# Changing a minibinder against VraR

The target is the response regulator protein VraR from Actinomycetes.

Target sequence: MVSPRITRRLLENFSAHIPGGGSSNGHREERLQRLTARERQVFVQVARGLSNSEIAATLYLAEATVKSHLGRILQELELRDRVQAVVFAYESRLVHPD

Starting binder sequence: MEEAFIKFLQSLIRKSDAEKIRLLERYIKRLERMLAASSSGARELRRFIRILKTLLKEAKEFYKEENQ

Folding the sequences together gives this model.
Amino acid sequence: MVSPRITRRLLENFSAHIPGGGSSNGHREERLQRLTARERQVFVQVARGLSNSEIAATLYLAEATVKSHLGRILQELELRDRVQAVVFAYESRLVHPD
Amino acid sequence: MEEAFIKFLQSLIRKSDAEKIRLLERYIKRLERMLAASSSGARELRRFIRILKTLLKEAKEFYKEENQ
Repeated sequence: MVSPRITRRLLENFSAHIPGGGSSNGHREERLQRLTARERQVFVQVARGLSNSEIAATLYLAEATVKSHLGRILQELELRDRVQAVVFAYESRLVHPD
Repeated sequence: MEEAFIKFLQSLIRKSDAEKIRLLERYIKRLERMLAASSSGARELRRFIRILKTLLKEAKEFYKEENQ
């Protein structure tokens, strides 16, 4: 159970940014925690370099479902495309290079 | 090698699909030559090449859609 005071402190710690220029990957890292479990699974596979069809096969999803998840992931993380998603994954250390 | 890979990906941000295709094809060829010549870091090179090829396929699909 989280008190209102602790919740505000957590929000302040994860939401502190300067509008108009000072933003960093910290904001996106907070938003990553808001992804659903399925969206996180899709994101990990995107970061590993799998195509939408390969992700669909790996996760037992239709390819159209994977495309829908990717679109929502990009929107939630405020990323423009797959390139930015891969960069973010590496900068956030969500992918081991081994 | 990871640092160079991340810097390359960052350089693609804001590039047109045509520019992305050219840059990706060159870098993939470079990494493939390194893979053929080296036993060290082969797993990491294969992973980078896999990611780059997926990005190249996507850039080509977007370019085709824009230029039909």

Every structure and binding effect described here is computed rather than measured.

## 1. L9E and R47L

With the starting binder as the template, what do L9E and R47L do?

Prediction: The mutant is predicted to bind far more weakly, with no reliable placement on the target. In the template, Leu9 rests against target Val86 and Val87, while binder Arg47 hydrogen-bonds to the backbone of target Pro97. Burying a charge against the valines is a likely cost, though neither change is tested alone.

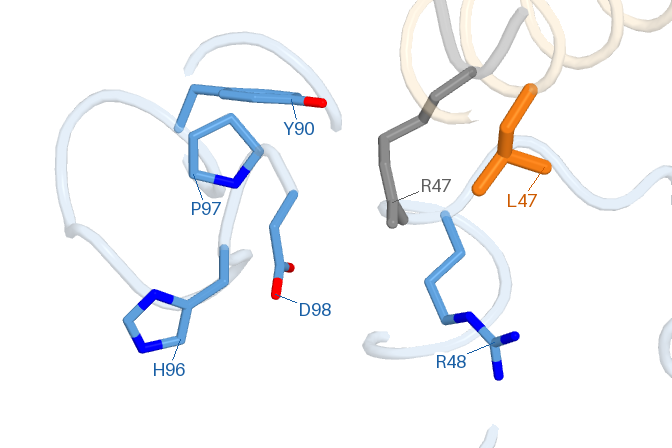
R47L overlaid on the template's pose, with the old side chain gray, the new one orange, and target residues including Tyr90 and Pro97 blue. Here and below, any dashes link polar atoms that lie close in one sampled model; the text counts only contacts that most of the models share.

## 2. E2V and L9K

How does the binder respond to E2V and L9K in helix 1?

Prediction: Predicted binding is much weaker, again without a dependable pose. Template Glu2 lies against target Tyr90, so replacing it may matter. However, both mutants so far put a charge at binder position 9, suggesting that the target's valines need a nonpolar partner.

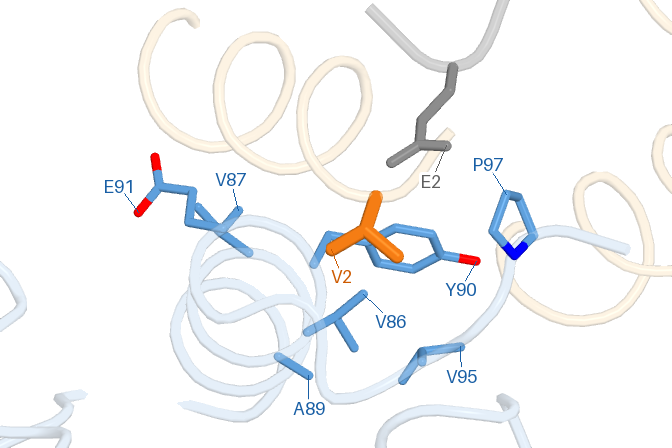
E2V overlaid on the template's pose, near target Tyr90 and Pro97.

## 3. I6T

What follows from I6T in helix 1?

Prediction: This change is predicted to destabilize the complex. Binder Ile6 packs against target Tyr90, whereas threonine only grazes it. A smaller, more polar side chain probably covers the aromatic ring less well.

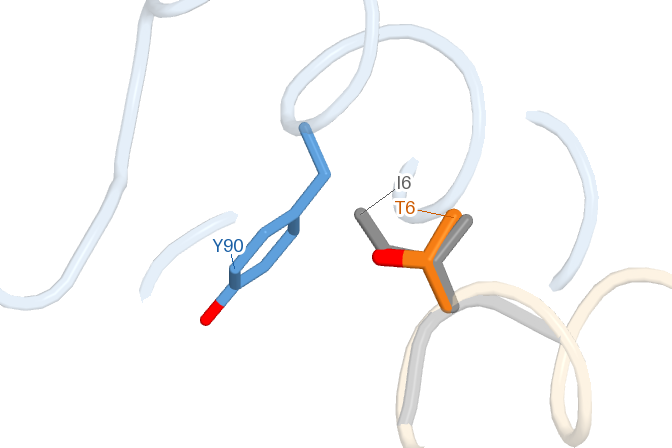
I6T beside target Tyr90.

## 4. K20R

Does K20R, exchanging positive residues in helix 2, matter?

Prediction: The mutant is predicted to bind more tightly and becomes the template. Arg20 keeps lysine's salt bridge to target Asp81 and adds packing against target Val83, plausibly through its longer reach. Binder Ile13 also trades contact with target Gln84 for a backbone hydrogen bond to target Arg80.

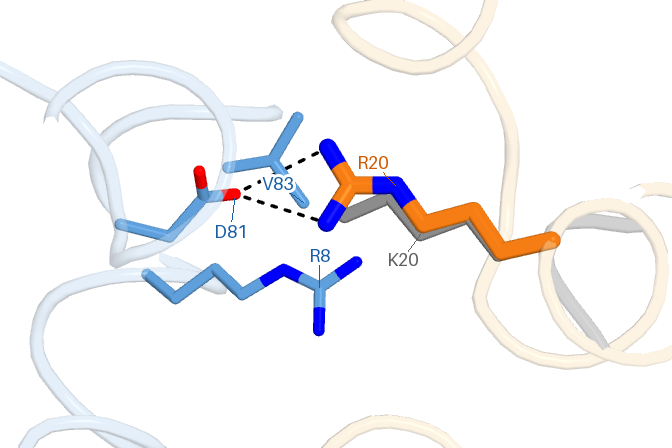
K20R near target Asp81 and Val83, with the old binder overlaid on the new pose.

## 5. E65D

What does shortening a helix 3 acid with E65D do?

Prediction: Predicted binding is about the same, and the template stays. Neither acid touches the target steadily. The backbone bond from binder Ile13 to target Arg80 disappears, suggesting that it contributes little.

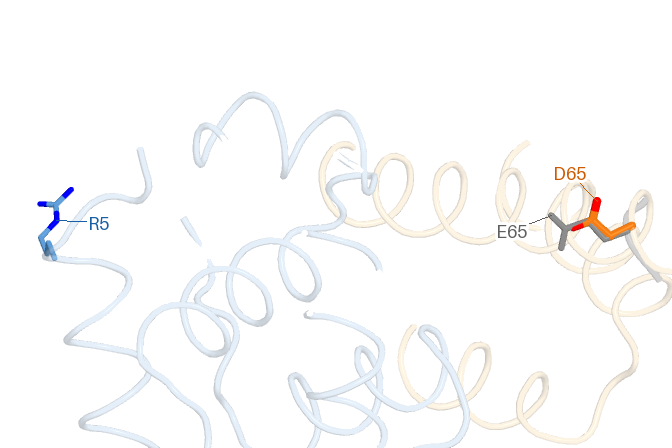
E65D with target Arg5.

## 6. I6V and I13Y

How do I6V and I13Y act together in helix 1?

Prediction: The pair is predicted to stabilize the complex, and both join the template. Binder Tyr13 spreads across target Val83, Gln84 and Val87, while binder Val6 keeps the packing on target Tyr90. Target Val83 also gains binder Leu12 as a partner and loses binder Arg20. The ring's broad coverage may explain the gain, but the changes are not separated.

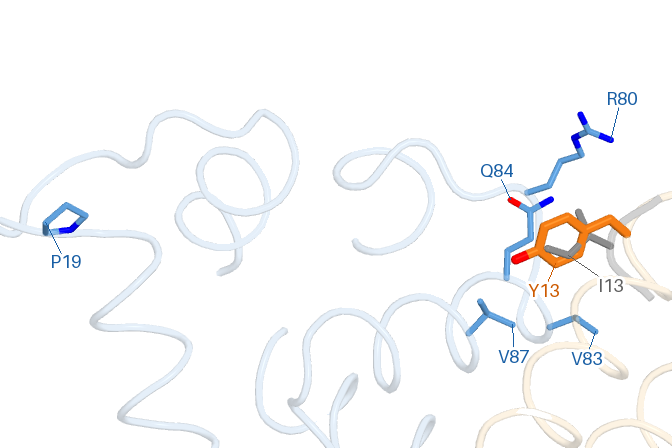
I13Y with target Val83, Gln84 and Val87.

## 7. R47Q

What happens when R47Q removes a charge from helix 3?

Prediction: The mutant is predicted to bind about as well, so the template keeps Arg47. Arginine hydrogen-bonds to the target backbone at Pro97, and glutamine does so at Arg48. Binder Arg43 also gains contact with target Asp98. The new interactions may offset the lost one.

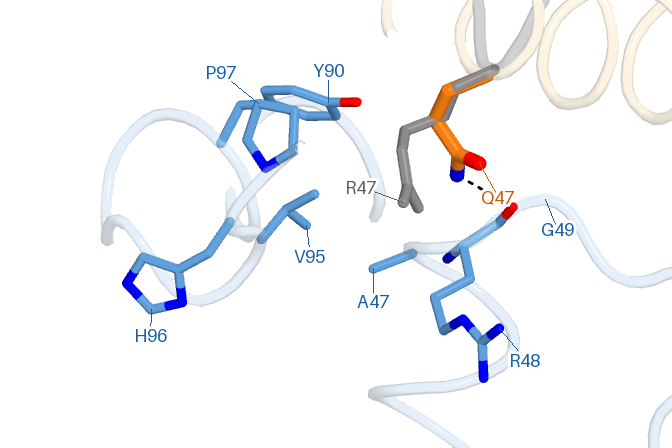
R47Q with target Arg48 and Pro97.

## 8. E58D

Does side-chain length matter for E58D in helix 3?

Prediction: Predicted binding is weaker. Binder Glu58 both packs against target Arg82 and forms a salt bridge with it. Aspartate keeps only the bridge, so glutamate's extra methylene appears useful. A new salt bridge from binder Arg47 to target Asp98 does not make up the difference.

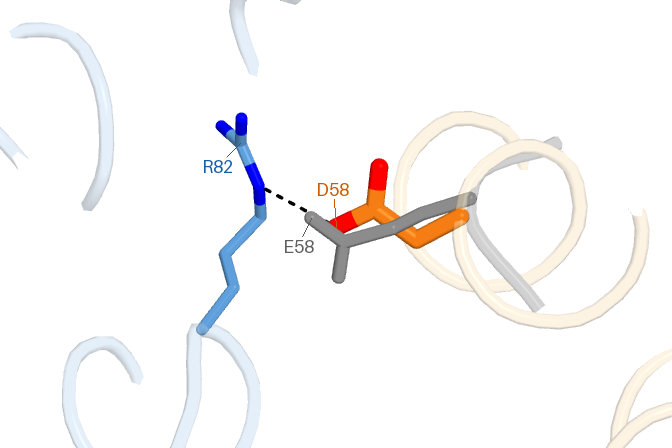
E58D beside target Arg82.

## 9. R20M and F48Y

What comes of combining R20M with F48Y?

Prediction: This mutant is predicted to bind far worse. Binder Met20 loses the salt bridge to target Asp81 and merely brushes target Val83. Binder Tyr48 meets target Tyr90, as phenylalanine does. The lost charge pair is the likelier cause, despite a new one between binder Arg43 and target Asp98, but the added hydroxyl could also cost something.

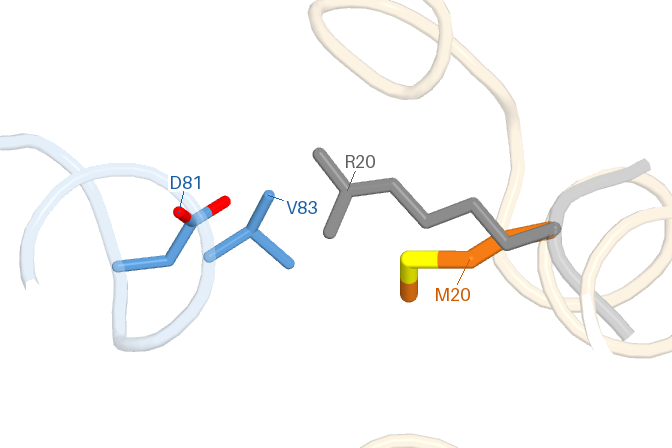
R20M with target Asp81 and Val83.

## 10. I51H

How does I51H in helix 3 affect the complex?

Prediction: Predicted stability hardly moves, and the template keeps Ile51. Both side chains touch target Gly49, Val86 and Tyr90. Histidine also reaches target Ala47 and Arg48, hydrogen-bonding to the former's backbone, while binder Arg50 loses contact with target Leu50. That loss, or the cost of burying a polar ring, may cancel the gains.

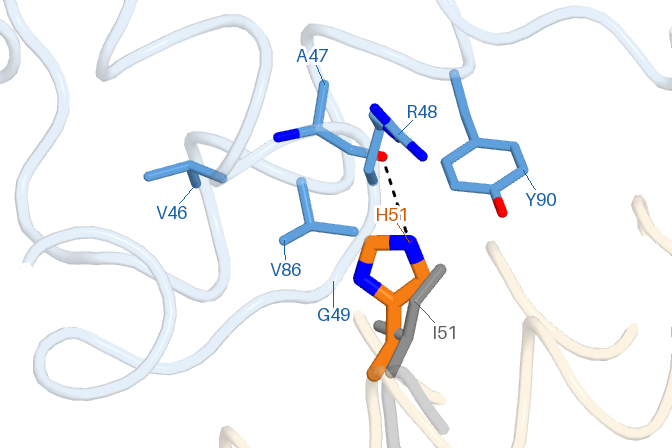
I51H with target Ala47, Gly49, Val86 and Tyr90.

## 11. S40E

What does S40E do in a binder loop?

Prediction: Predicted binding is essentially unchanged, and the change is not kept. Neither residue makes lasting contact with the target, so the added charge probably faces solvent.

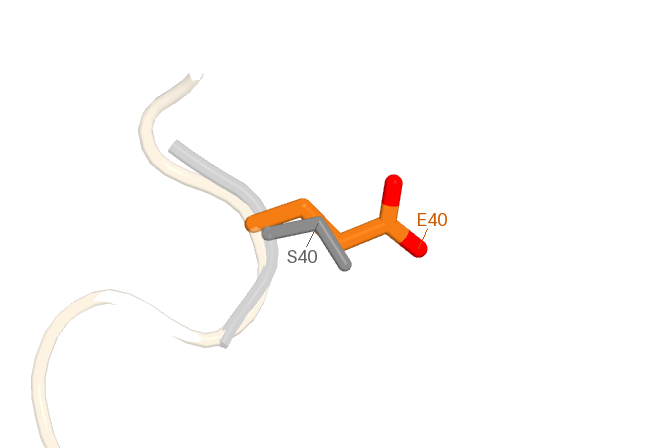
S40E, with the old binder overlaid on the new pose and no target residue nearby.

## 12. Y13F and D17S

What is the effect of Y13F with D17S?

Prediction: The mutant is predicted to bind about as tightly, leaving the template in place. Like tyrosine, binder Phe13 covers target Val83, Gln84 and Val87, suggesting that the ring matters more than its hydroxyl. Binder position 17 has no steady target contact in either form.

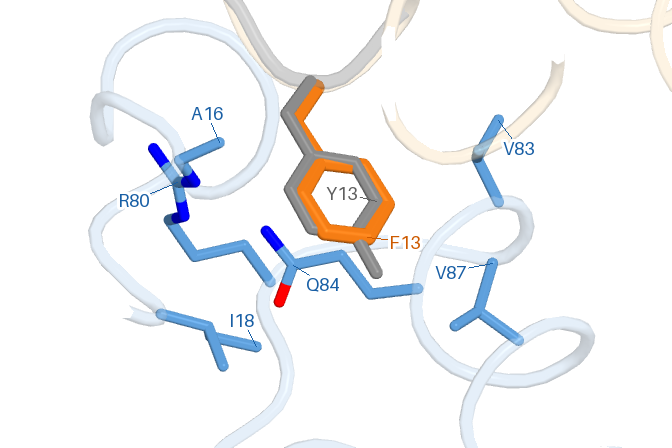
Y13F near target Val83, Gln84 and Val87, with the old binder overlaid on the new pose.

## 13. R14G and R47Q

What if R14G accompanies R47Q?

Prediction: Predicted binding stays level, and neither change is kept. Binder loop position 14 holds no stable contact before or after. Binder Gln47 again bonds to the target backbone at Arg48 instead of Pro97, and binder Arg43 forms a salt bridge with target Asp98. Neither replaced arginine seems essential.

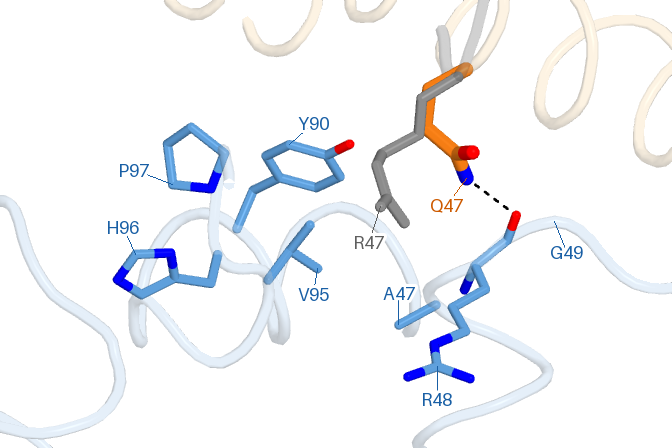
R47Q with target Arg48, Tyr90 and Pro97.

## 14. R20V and L55D

How does the binder fare with R20V and L55D?

Prediction: The pair is predicted to destabilize the complex severely, and no trustworthy pose emerges. Valine cannot reproduce template Arg20's salt bridge to target Asp81. Template Leu55 sits against target Arg82 and Val83, where aspartate would replace nonpolar packing with a charge. Either change could be responsible.

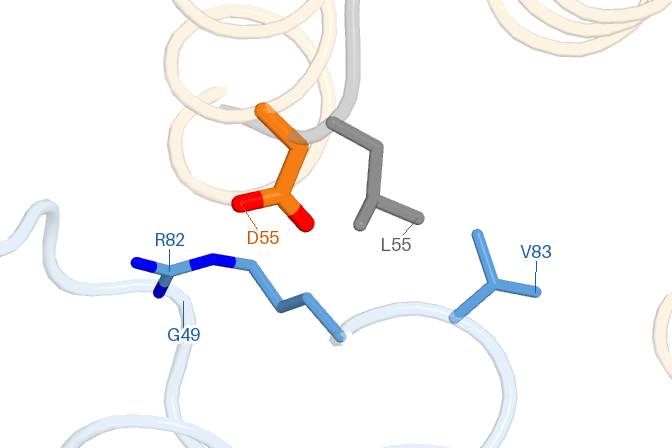
L55D overlaid on the template's pose, near target Arg82 and Val83.

## 15. F62N

Does removing a helix 3 ring with F62N matter?

Prediction: The mutant is predicted to bind much as before and is not carried forward. Neither side chain engages the target consistently, which probably explains the tolerance.

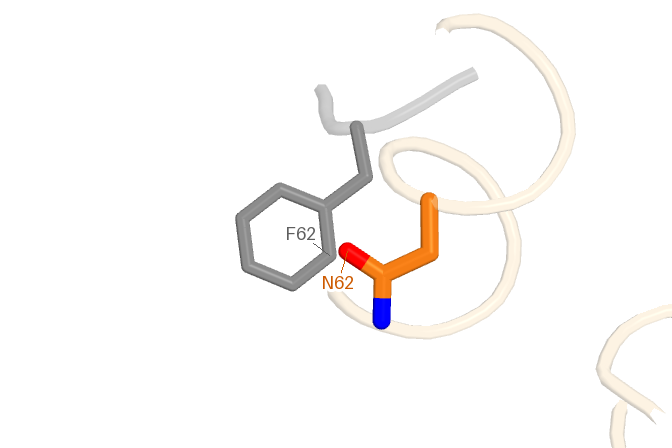
F62N, with no target residue close enough to draw.

## 16. R47W and R50Y

What do the aromatic changes R47W and R50Y bring?

Prediction: Predicted binding is far weaker. Binder Trp47 lies against target Arg48 and Pro97, hydrogen-bonding to target Tyr90 instead of the Pro97 backbone. Binder Tyr50 loses contact with target Leu50 and replaces the salt bridge to target Glu54 with a hydrogen bond.

Helix 1 contacts shift too: binder Leu9 leaves target Val86 and Val87 for Tyr90, which loses binder Glu2. Although binder Tyr13 and Lys15 gain backbone hydrogen bonds to target Gln84 and Arg80, respectively, the bulky rings may unseat the binder.

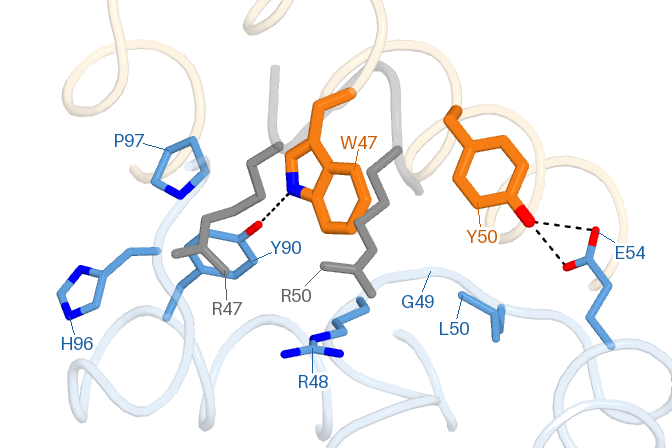
R47W and R50Y with target Arg48, Glu54, Tyr90 and Pro97.

## 17. L12W and T54W

What results from L12W with T54W?

Prediction: The mutant is predicted to bind much worse and cannot be placed with confidence. Template Leu12 touches target Val83. Template Thr54 nestles against target Gly49, Ser51 and Arg82, hydrogen-bonding to the glycine's backbone. One or both sites probably lack room for tryptophan.

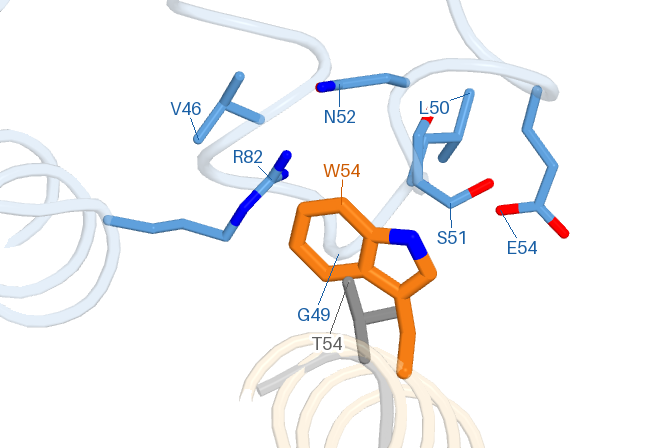
T54W overlaid on the template's pose, near target Gly49, Ser51 and Arg82.

## 18. L52V

What does trimming a helix 3 side chain with L52V do?

Prediction: Predicted binding is similar, and the template stays. Neither residue has a persistent target contact, so the trimming likely leaves the interface alone.

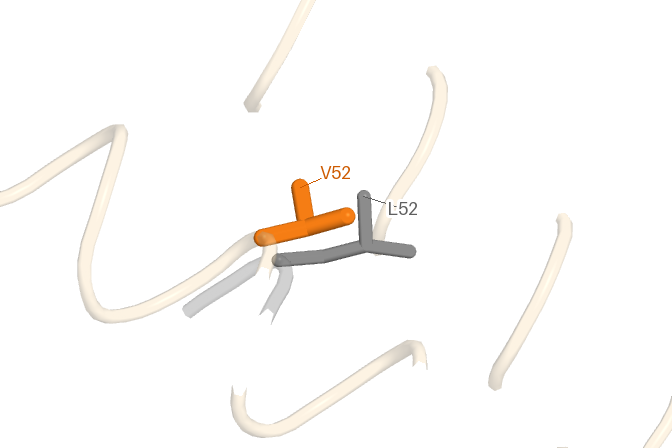
L52V, with no target residue nearby.

## The resulting design

The best design is mutant 6, carrying I6V, I13Y and K20R. It is predicted to bind far more tightly than the starting binder, with a confidently modelled interface.

Final sequence: MEEAFVKFLQSLYRKSDAERIRLLERYIKRLERMLAASSSGARELRRFIRILKTLLKEAKEFYKEENQ

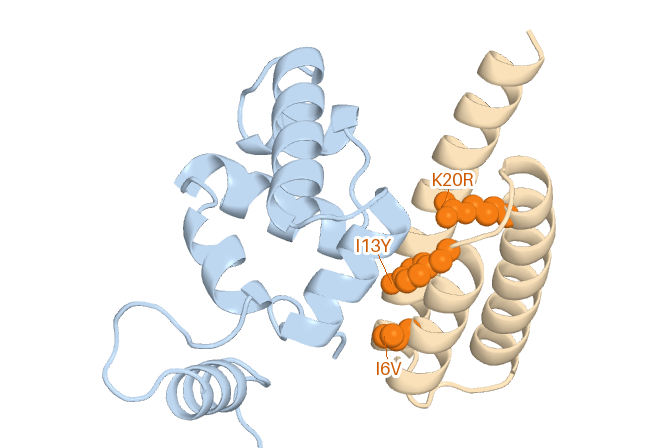
The final complex, with the target pale blue, the binder pale orange and the changed side chains as orange spheres.

## What VraR wants from a binder

The predictions favor nonpolar cover over target Val83, Val86, Val87 and Tyr90. Binder Phe5, Val6, Leu9, Leu12, Phe48, Ile51 and Leu55 supply it, along with tyrosine or phenylalanine at position 13. Histidine is tolerated at 51.

Around this patch, they favor long, complementary charged side chains: binder Arg20 for target Asp81, and binder Glu58 for target Arg82. The best design also pairs binder Arg50 with target Glu54, and has hydrogen bonds from binder Gln10 and Thr54 to target Glu91 and the Gly49 backbone, though these are not tested individually.

The predictions argue against threonine at binder position 6 and aspartate at 58. Paired changes also caution against charges at 9 or 55, losing Arg20, and large rings at 12 and 54 or at 47 and 50. The changes tried at positions without steady target contact offer no predicted gain.